Phe63 of the target, a copper amine oxidase-like protein from Paenibacillus taihuensis, presented an aromatic ring from a loop at the binding site. Strands nearby carried the nonpolar Val67, Leu72 and Phe74 and the basic Arg60, while loops supplied the acidic Asp45, Asp64 and Glu70.

Target sequence: MRCRFQEVAAAGPNDITYVNKDNRVMVPLTEGLMNKFGIEYVLSDDAVTVKSKGLEYTYRVGFDSVVCDEKLRFMDTVLEQHDGITYIPAQQVAEIIGATVSWDNEIKKLSVRLNG

Starting 93-residue minibinder: SEAAELEALDREAALPGTKAEKRRRFRRISRILIRKQRRYKRQAHAKMRLIAANPSGSGLVRRLEAEIDELKQLMIQIFKILSKIDQLKAELQ

Here is the predicted structure of the unmutated complex.
């Protein structure tokens, strides 16, 4: 079993991972962060397409649904957009790349560990 | 049927018109689609609760599962139409 550990440190309220009103950890869809996860994405207005490992995931800002492989699943929160930056639940990133995520609220630190 | 209504809205979104006519049409269709999405989601969740209250594999559960799948297909179609509308709006620039 192989474990990888990757950390994402919080920096500033508009460019960082945060905990939203539904008590879910939200990460920014930015090139720098997504490149670290090996995730390709396309933003078009409210629509988000995320590609990883030959799968394509479709989201929309304000919706709690994700479409992958012609199947729709419900999430426990919505995609959000603040100051032109789109945020996706960290748990979705975890599922996309096969990782476990944890959040330390005292130091505002997201830890990502690939499941082996 | 609900699928036919969505197909009609999909065709309507692509109709010709002035920029102002197209913008009004996109707003109206998007509003309708968002309301339908919320209704389908509520219906799907209600059916999921009924399934949880019944023995797995029963005829009722199988029927409810099929109905949920139909609702999910409608919601996927809505995602596709809204994405098409986003693209059409961008082309108006």
């Amino acid at each position: 079993m192989r474990c990888r550990f990757q950390e994402v440190a919080a920096a500033g309220p508009n460019d960082i991972t945060y905990v939203n009103k539904d008590n879910r950890v939200m990460v920014p869809l930015t090139e720098g962060l997504m490149n670290k996860f090996g995730i390709e994405y396309v933003l078009s207005d409210d629509a988000v397409t995320v590609k990883s490992k030959g799968l394509e995931y479709t989201y929309r800002v304000g919706f709690d649904s994700v479409v992958c492989d012609e199947k729709l699943r419900f999430m426990d929160t919505v995609l959000e957009q603040h100051d032109g930056i789109t945020y996706i639940p960290a748990q979705q990133v975890a599922e996309i790349i096969g990782a476990t995520v944890s959040w330390d609220n005292e130091i505002k630190k997201l830890s990502v560990r690939l499941n082996g | 049927s609900e699928a036919a209504e969505l197909e009609a809205l999909d065709r309507e979104a692509a109709l010709p018109g002035t920029k102002a006519e197209k913008r009004r049409r996109f707003r109206r269709i998007s509003r309708i689609l968002i309301r339908k999405q919320r209704r389908y989601k509520r219906q799907a969740h209600a059916k999921m609760r009924l399934i949880a209250a019944n023995p797995s594999g029963s005829g009722l559960v199988r029927r409810l599962e099929a109905e949920i799948d139909e609702l999910k297909q409608l919601m996927i179609q809505i995602f596709k139409i809204l994405s098409k509308i986003d693209q059409l709006k961008a082309e108006l620039q």

The binder met this surface with its second and third helices. Nothing was measured: all structures and effects on binding were computed. Each trial was compared with the parent sequence, the best design up to that point.

## Trial 1: Ile76Phe

Binder Ile76, in helix 3, lay against target Val67, Lys71 and Leu72. Ile76Phe was predicted to bind less tightly than the parent sequence. The phenylalanine kept Val67 and Leu72 but traded Lys71 for Glu70, and binder Lys72 lost its hydrogen bond to the target backbone. The larger ring may have disturbed the neighbouring fit.

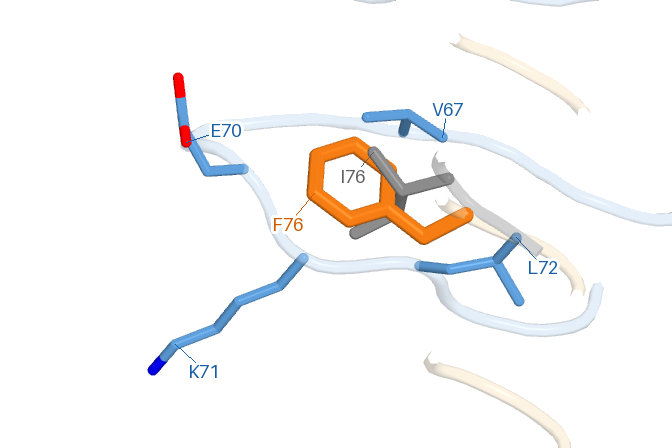
Ile76Phe with target Val67, Glu70, Lys71 and Leu72, showing the old side chain in gray, the new one in orange and target residues in blue. These views use one predicted model apiece and draw its polar contacts as dashes; a bond that most other predictions lack is treated as absent in the text.

## Trial 2: Ala66Gly

Binder Ala66, in helix 3, had no persistent contact with the target. In the Ala66Gly variant, modelled recognition was about equal to that of the parent sequence. Glycine made no persistent contact either, and its lower helix propensity was apparently tolerated here. The mutation was not kept.

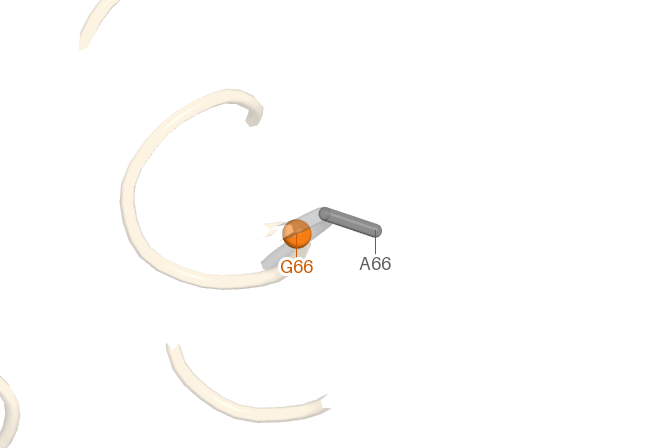
Ala66Gly, with no target residue near enough to be drawn.

## Trial 3: Met75Leu

Binder Met75, in helix 3, rested on target Leu72 and Phe74. Met75Leu was computed to be roughly affinity-preserving and was not adopted. Leucine reached both residues, although binder Lys41 lost contact with Phe74. Either aliphatic side chain seemed able to cover this nonpolar patch.

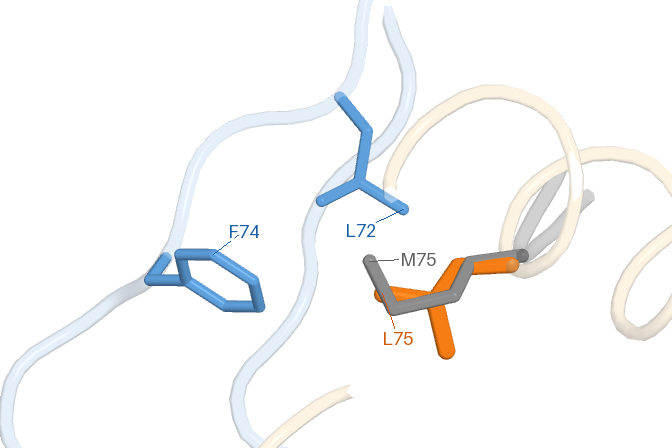
Met75Leu with target Leu72 and Phe74.

## Trial 4: Leu82Ile

Binder Leu82, in helix 3, touched target Arg60 and Phe63. The Leu82Ile variant was predicted to be a far worse binder than the parent sequence. Isoleucine retained only Arg60. Branching next to the backbone may have shortened its reach or strained the helix, though the lost contact alone hardly explained so large an effect.

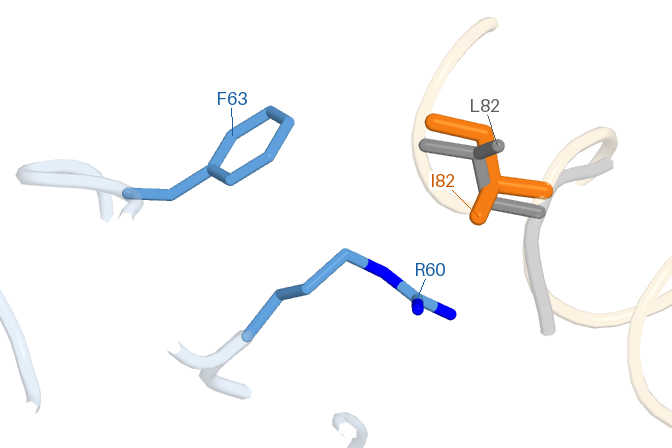
Leu82Ile with target Arg60 and Phe63.

## Trial 5: Lys72Met

Binder Lys72, in helix 3, lay along target Leu72 and hydrogen-bonded to its backbone. In the model, Lys72Met bound much less strongly than the parent sequence. Methionine touched target Leu72 and Phe74 without forming the hydrogen bond, and binder Ala44 lost contact with Phe74. Nonpolar contact apparently could not replace the anchoring provided by the lysine amino group.

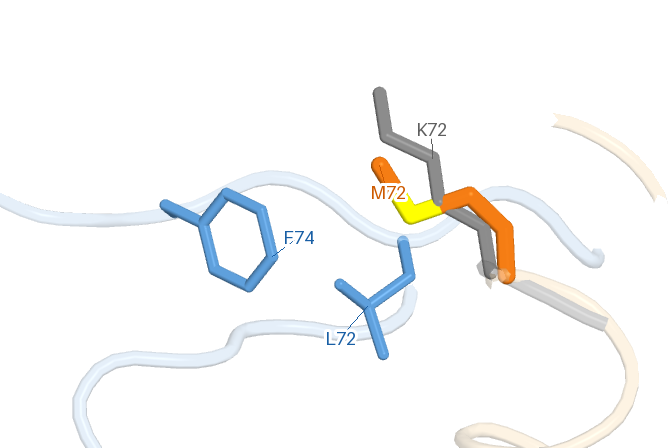
Lys72Met with target Leu72 and Phe74.

## Trial 6: Lys72Phe

Lys72Phe replaced the same binder lysine, the partner of target Leu72, with an aromatic residue. This variant was expected to bind far less tightly than the parent sequence. The ring met target Leu72 and Phe74, but the hydrogen bond disappeared, and binder Ala44 and Met48 both lost Phe74. Together, the two substitutions suggested a need for a hydrogen-bond donor here, although both also disturbed packing by helix 2.

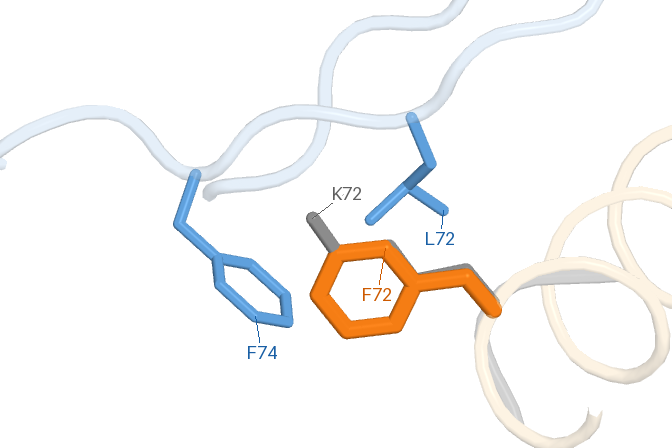
Lys72Phe with target Leu72 and Phe74.

## Trial 7: Gln37Lys

Binder Gln37, in helix 2, sat against target Phe63. Predicted recognition by the Gln37Lys variant was much poorer than that by the parent sequence. Lysine kept Phe63 and added a salt bridge to target Asp64 and a hydrogen bond to Ser65, so the contacts did not explain the result. One possibility was that removing water from a charge beside the aromatic ring cost more than the new bonds returned.

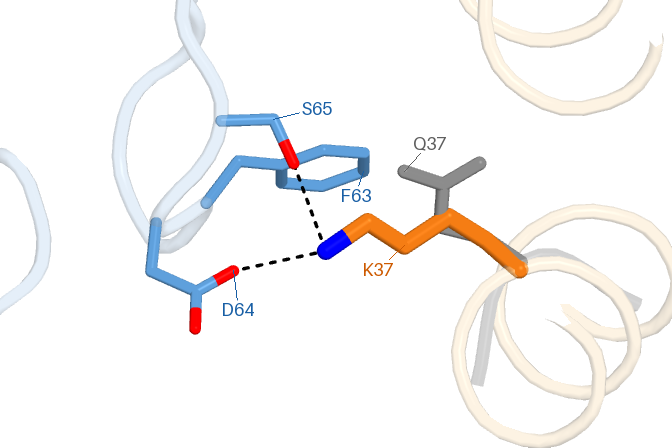
Gln37Lys with target Phe63, Asp64 and Ser65.

## Trial 8: Asp86Asn

Binder Asp86, in helix 3, formed a salt bridge with target Arg60 while lying near the like-charged Asp45. Asp86Asn was computed to be strongly affinity-lowering. Asparagine hydrogen-bonded to the backbone of target Ser44, and binder Ile34 gained contact with Phe63, but the salt bridge was gone. Attraction to Arg60 probably outweighed any repulsion from Asp45.

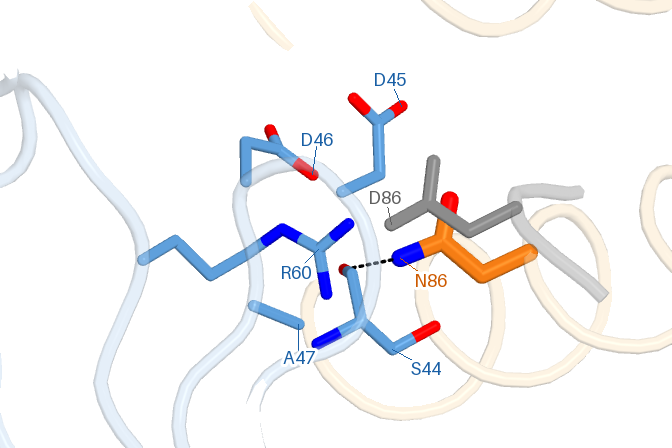
Asp86Asn with target Ser44, Asp45, Asp46, Ala47 and Arg60.

## Trial 9: Asp86His

Asp86His placed an imidazole ring where the binder carboxylate had paired with target Arg60. The variant was modelled as a far worse binder than the parent sequence. Histidine leaned on target Ser44 and Asp45 with no bridge to Arg60, and binder Lys72 lost its backbone hydrogen bond. Both replacements thus pointed to the value of a negative charge at position 86.

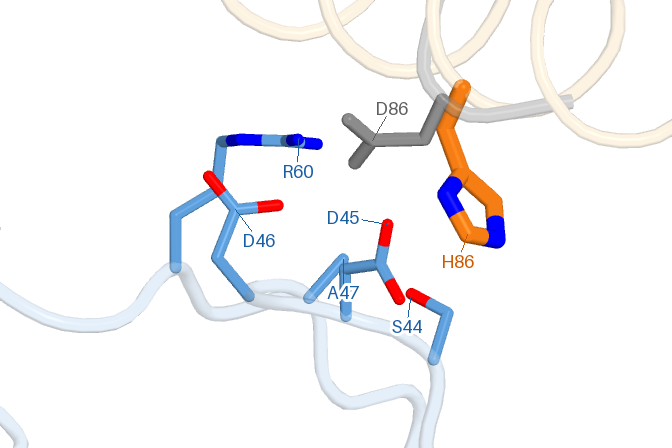
Asp86His with target Ser44, Asp45, Asp46, Ala47 and Arg60.

## Trial 10: Gln37Leu

Gln37Leu exchanged the binder amide resting on target Phe63 for an aliphatic group. The variant was predicted to bind more strongly and became the parent sequence. Leucine kept the Phe63 contact, binder Ile34 and Arg38 joined it around the ring, and binder His45 gained a hydrogen bond to target Asp64. Meanwhile, binder Lys41 lost its Asp64 salt bridge and Phe74 contact, and binder Phe79 lost Phe63. A nonpolar neighbour likely suited Phe63 better than either polar glutamine or charged lysine.

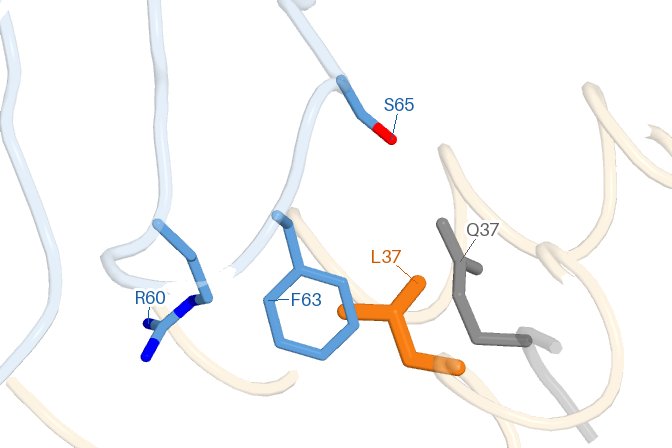
Gln37Leu with target Arg60, Phe63 and Ser65.

## Trial 11: Phe79Leu

Binder Phe79, in helix 3, spanned target Thr58, Tyr59, Arg60, Ser65 and Val67. Phe79Leu was expected to bind less tightly than the parent sequence, which now carried Leu37. The leucine at position 79 reached only Arg60. The broad, flat ring was probably needed to cover these adjacent strands.

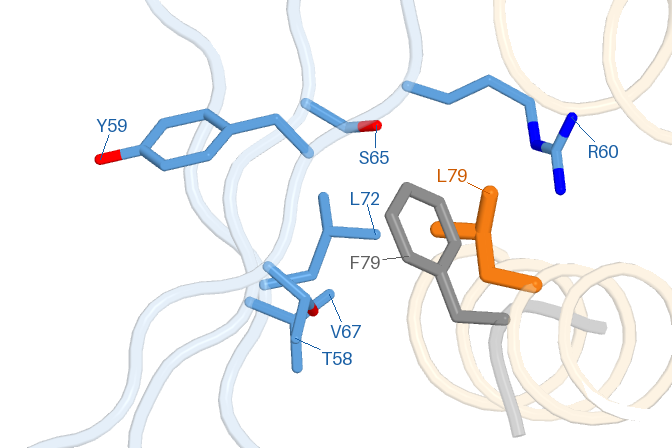
Phe79Leu with target Thr58, Tyr59, Arg60, Ser65, Val67 and Leu72.

## Trial 12: Ile34Ala

Binder Ile34, in helix 2, belonged to the group surrounding target Phe63. In the Ile34Ala variant, computed recognition was poorer than in the parent sequence. Alanine only grazed the ring, suggesting that nonpolar bulk here helped to bury Phe63.

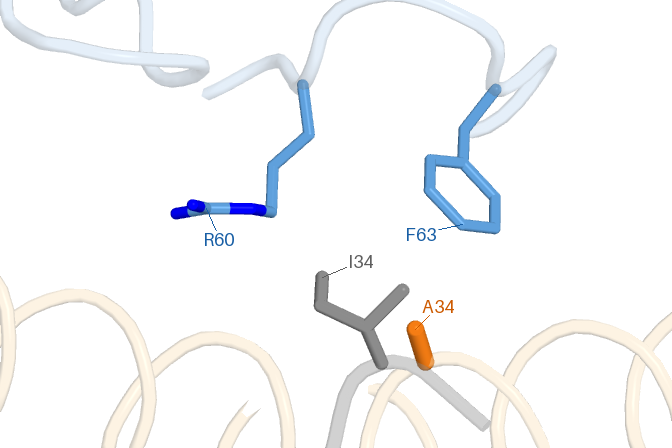
Ile34Ala with target Arg60 and Phe63.

## Trial 13: His45Arg

Binder His45, in helix 2, hydrogen-bonded to target Asp64 and lay against Phe74. His45Arg was predicted to lower affinity greatly. Arginine kept Phe74 and formed a salt bridge with Asp64, as did binder Lys41, while binder Lys72 lost contact with Phe74. These contacts did not readily account for the drop; two long cationic side chains may have crowded the same carboxylate.

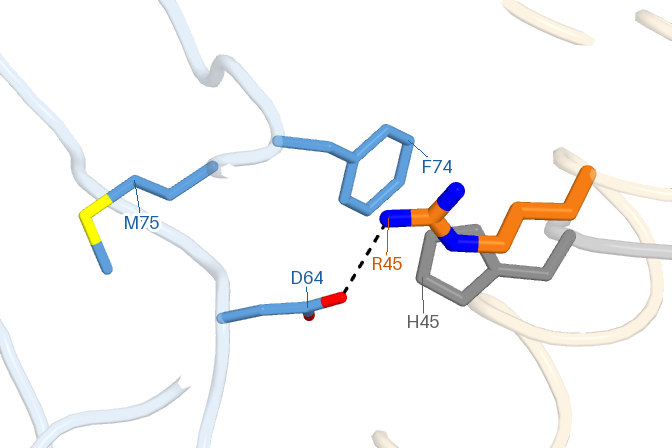
His45Arg with target Asp64, Phe74 and Met75.

## Trial 14: Ile76Leu

Ile76Leu substituted an isomer for the binder residue touching target Val67, Lys71 and Leu72. The variant was modelled as about as good a binder as the parent sequence and was not retained. Leucine contacted target Val67 and Glu70, while binder Phe79 picked up Leu72 and binder Lys41 reached Phe63. The site seemed to accommodate a similarly sized aliphatic residue more easily than the earlier phenylalanine.

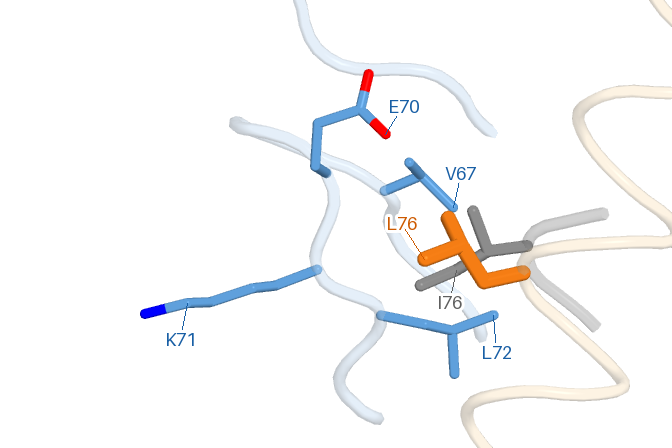
Ile76Leu with target Val67, Glu70, Lys71 and Leu72.

## Trial 15: Lys41Ser

Binder Lys41, in helix 2, by now only brushed target Gly62, Phe63, Asp64 and Phe74. In the prediction, Lys41Ser bound more strongly than the parent sequence, and it was carried forward with Gln37Leu. Serine itself made only marginal contact with Asp64 and Phe74, but binder Arg38 gained a hydrogen bond to the backbone of target Gly62. Removing a long, poorly engaged cation may have let the arginine settle against the loop.

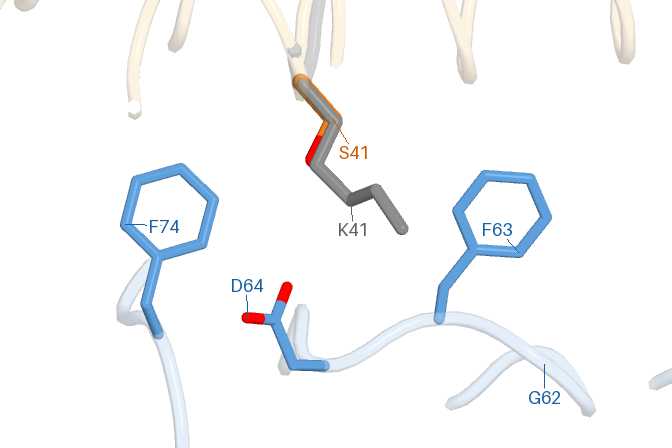
Lys41Ser with target Gly62, Phe63, Asp64 and Phe74.

## Trial 16: His45Phe

His45Phe replaced the binder histidine that engaged target Asp64 and Phe74. The variant was expected to bind less tightly than the parent sequence. Phenylalanine touched both residues but could not hydrogen-bond to Asp64. The hydrogen bonds from binder Arg38 to target Gly62 and from binder Asp86 to target Ser44 were also lost, and Asp86 lay near the like-charged Asp45. Histidine probably served better than phenylalanine or arginine because it combined a compact ring with hydrogen bonding.

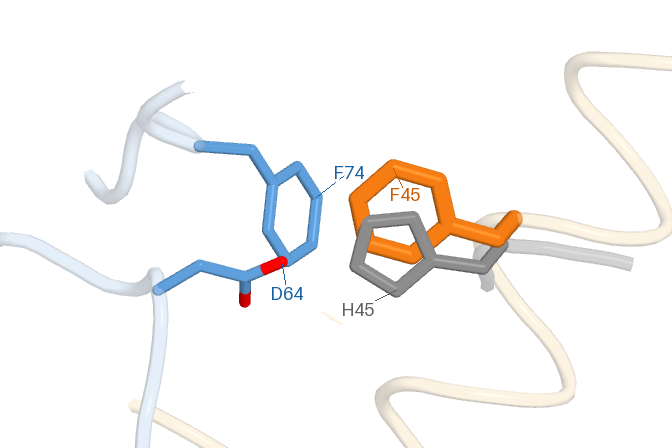
His45Phe with target Asp64 and Phe74.

## Final design

The best design overall carried Gln37Leu and Lys41Ser. It was predicted to bind far better than the starting design, and its interface was modelled with confidence.

Final sequence: SEAAELEALDREAALPGTKAEKRRRFRRISRILIRKLRRYSRQAHAKMRLIAANPSGSGLVRRLEAEIDELKQLMIQIFKILSKIDQLKAELQ

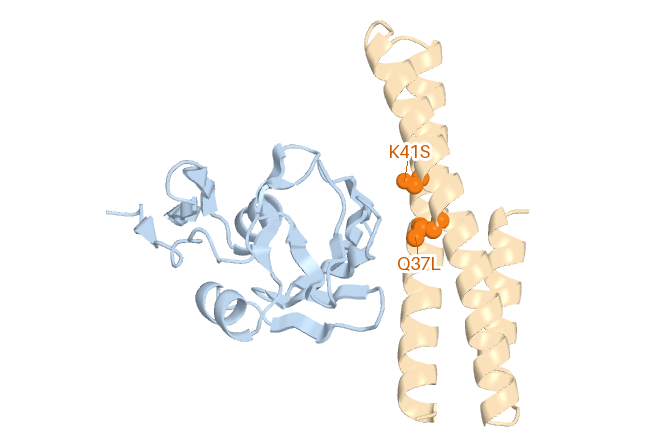
The final complex, with the target in pale blue, the binder in pale orange and the side chains introduced by Gln37Leu and Lys41Ser as orange spheres.

On binder helix 2, the predictions favored nonpolar Ile34 and Leu37 around target Phe63, a small residue at position 41 alongside the hydrogen-bonding Arg38, and histidine at position 45 against target Asp64 and Phe74. On helix 3, they favored Lys72 bonded to the target backbone, aliphatic residues at positions 75 and 76, aromatic Phe79 across the strands, and Leu82 and acidic Asp86 at target Arg60. Binder Ala44 and Met48 also touched target Phe74, and binder Lys80 paired with target Glu70, but none of these three was varied.

The predictions disfavored shrinking positions 34 or 79, an aromatic ring at 76, isoleucine at 82, and giving up the polar interactions at 45, 72 or 86. They also disfavored lysine at 37 and arginine at 45, even though each made a new salt bridge to target Asp64.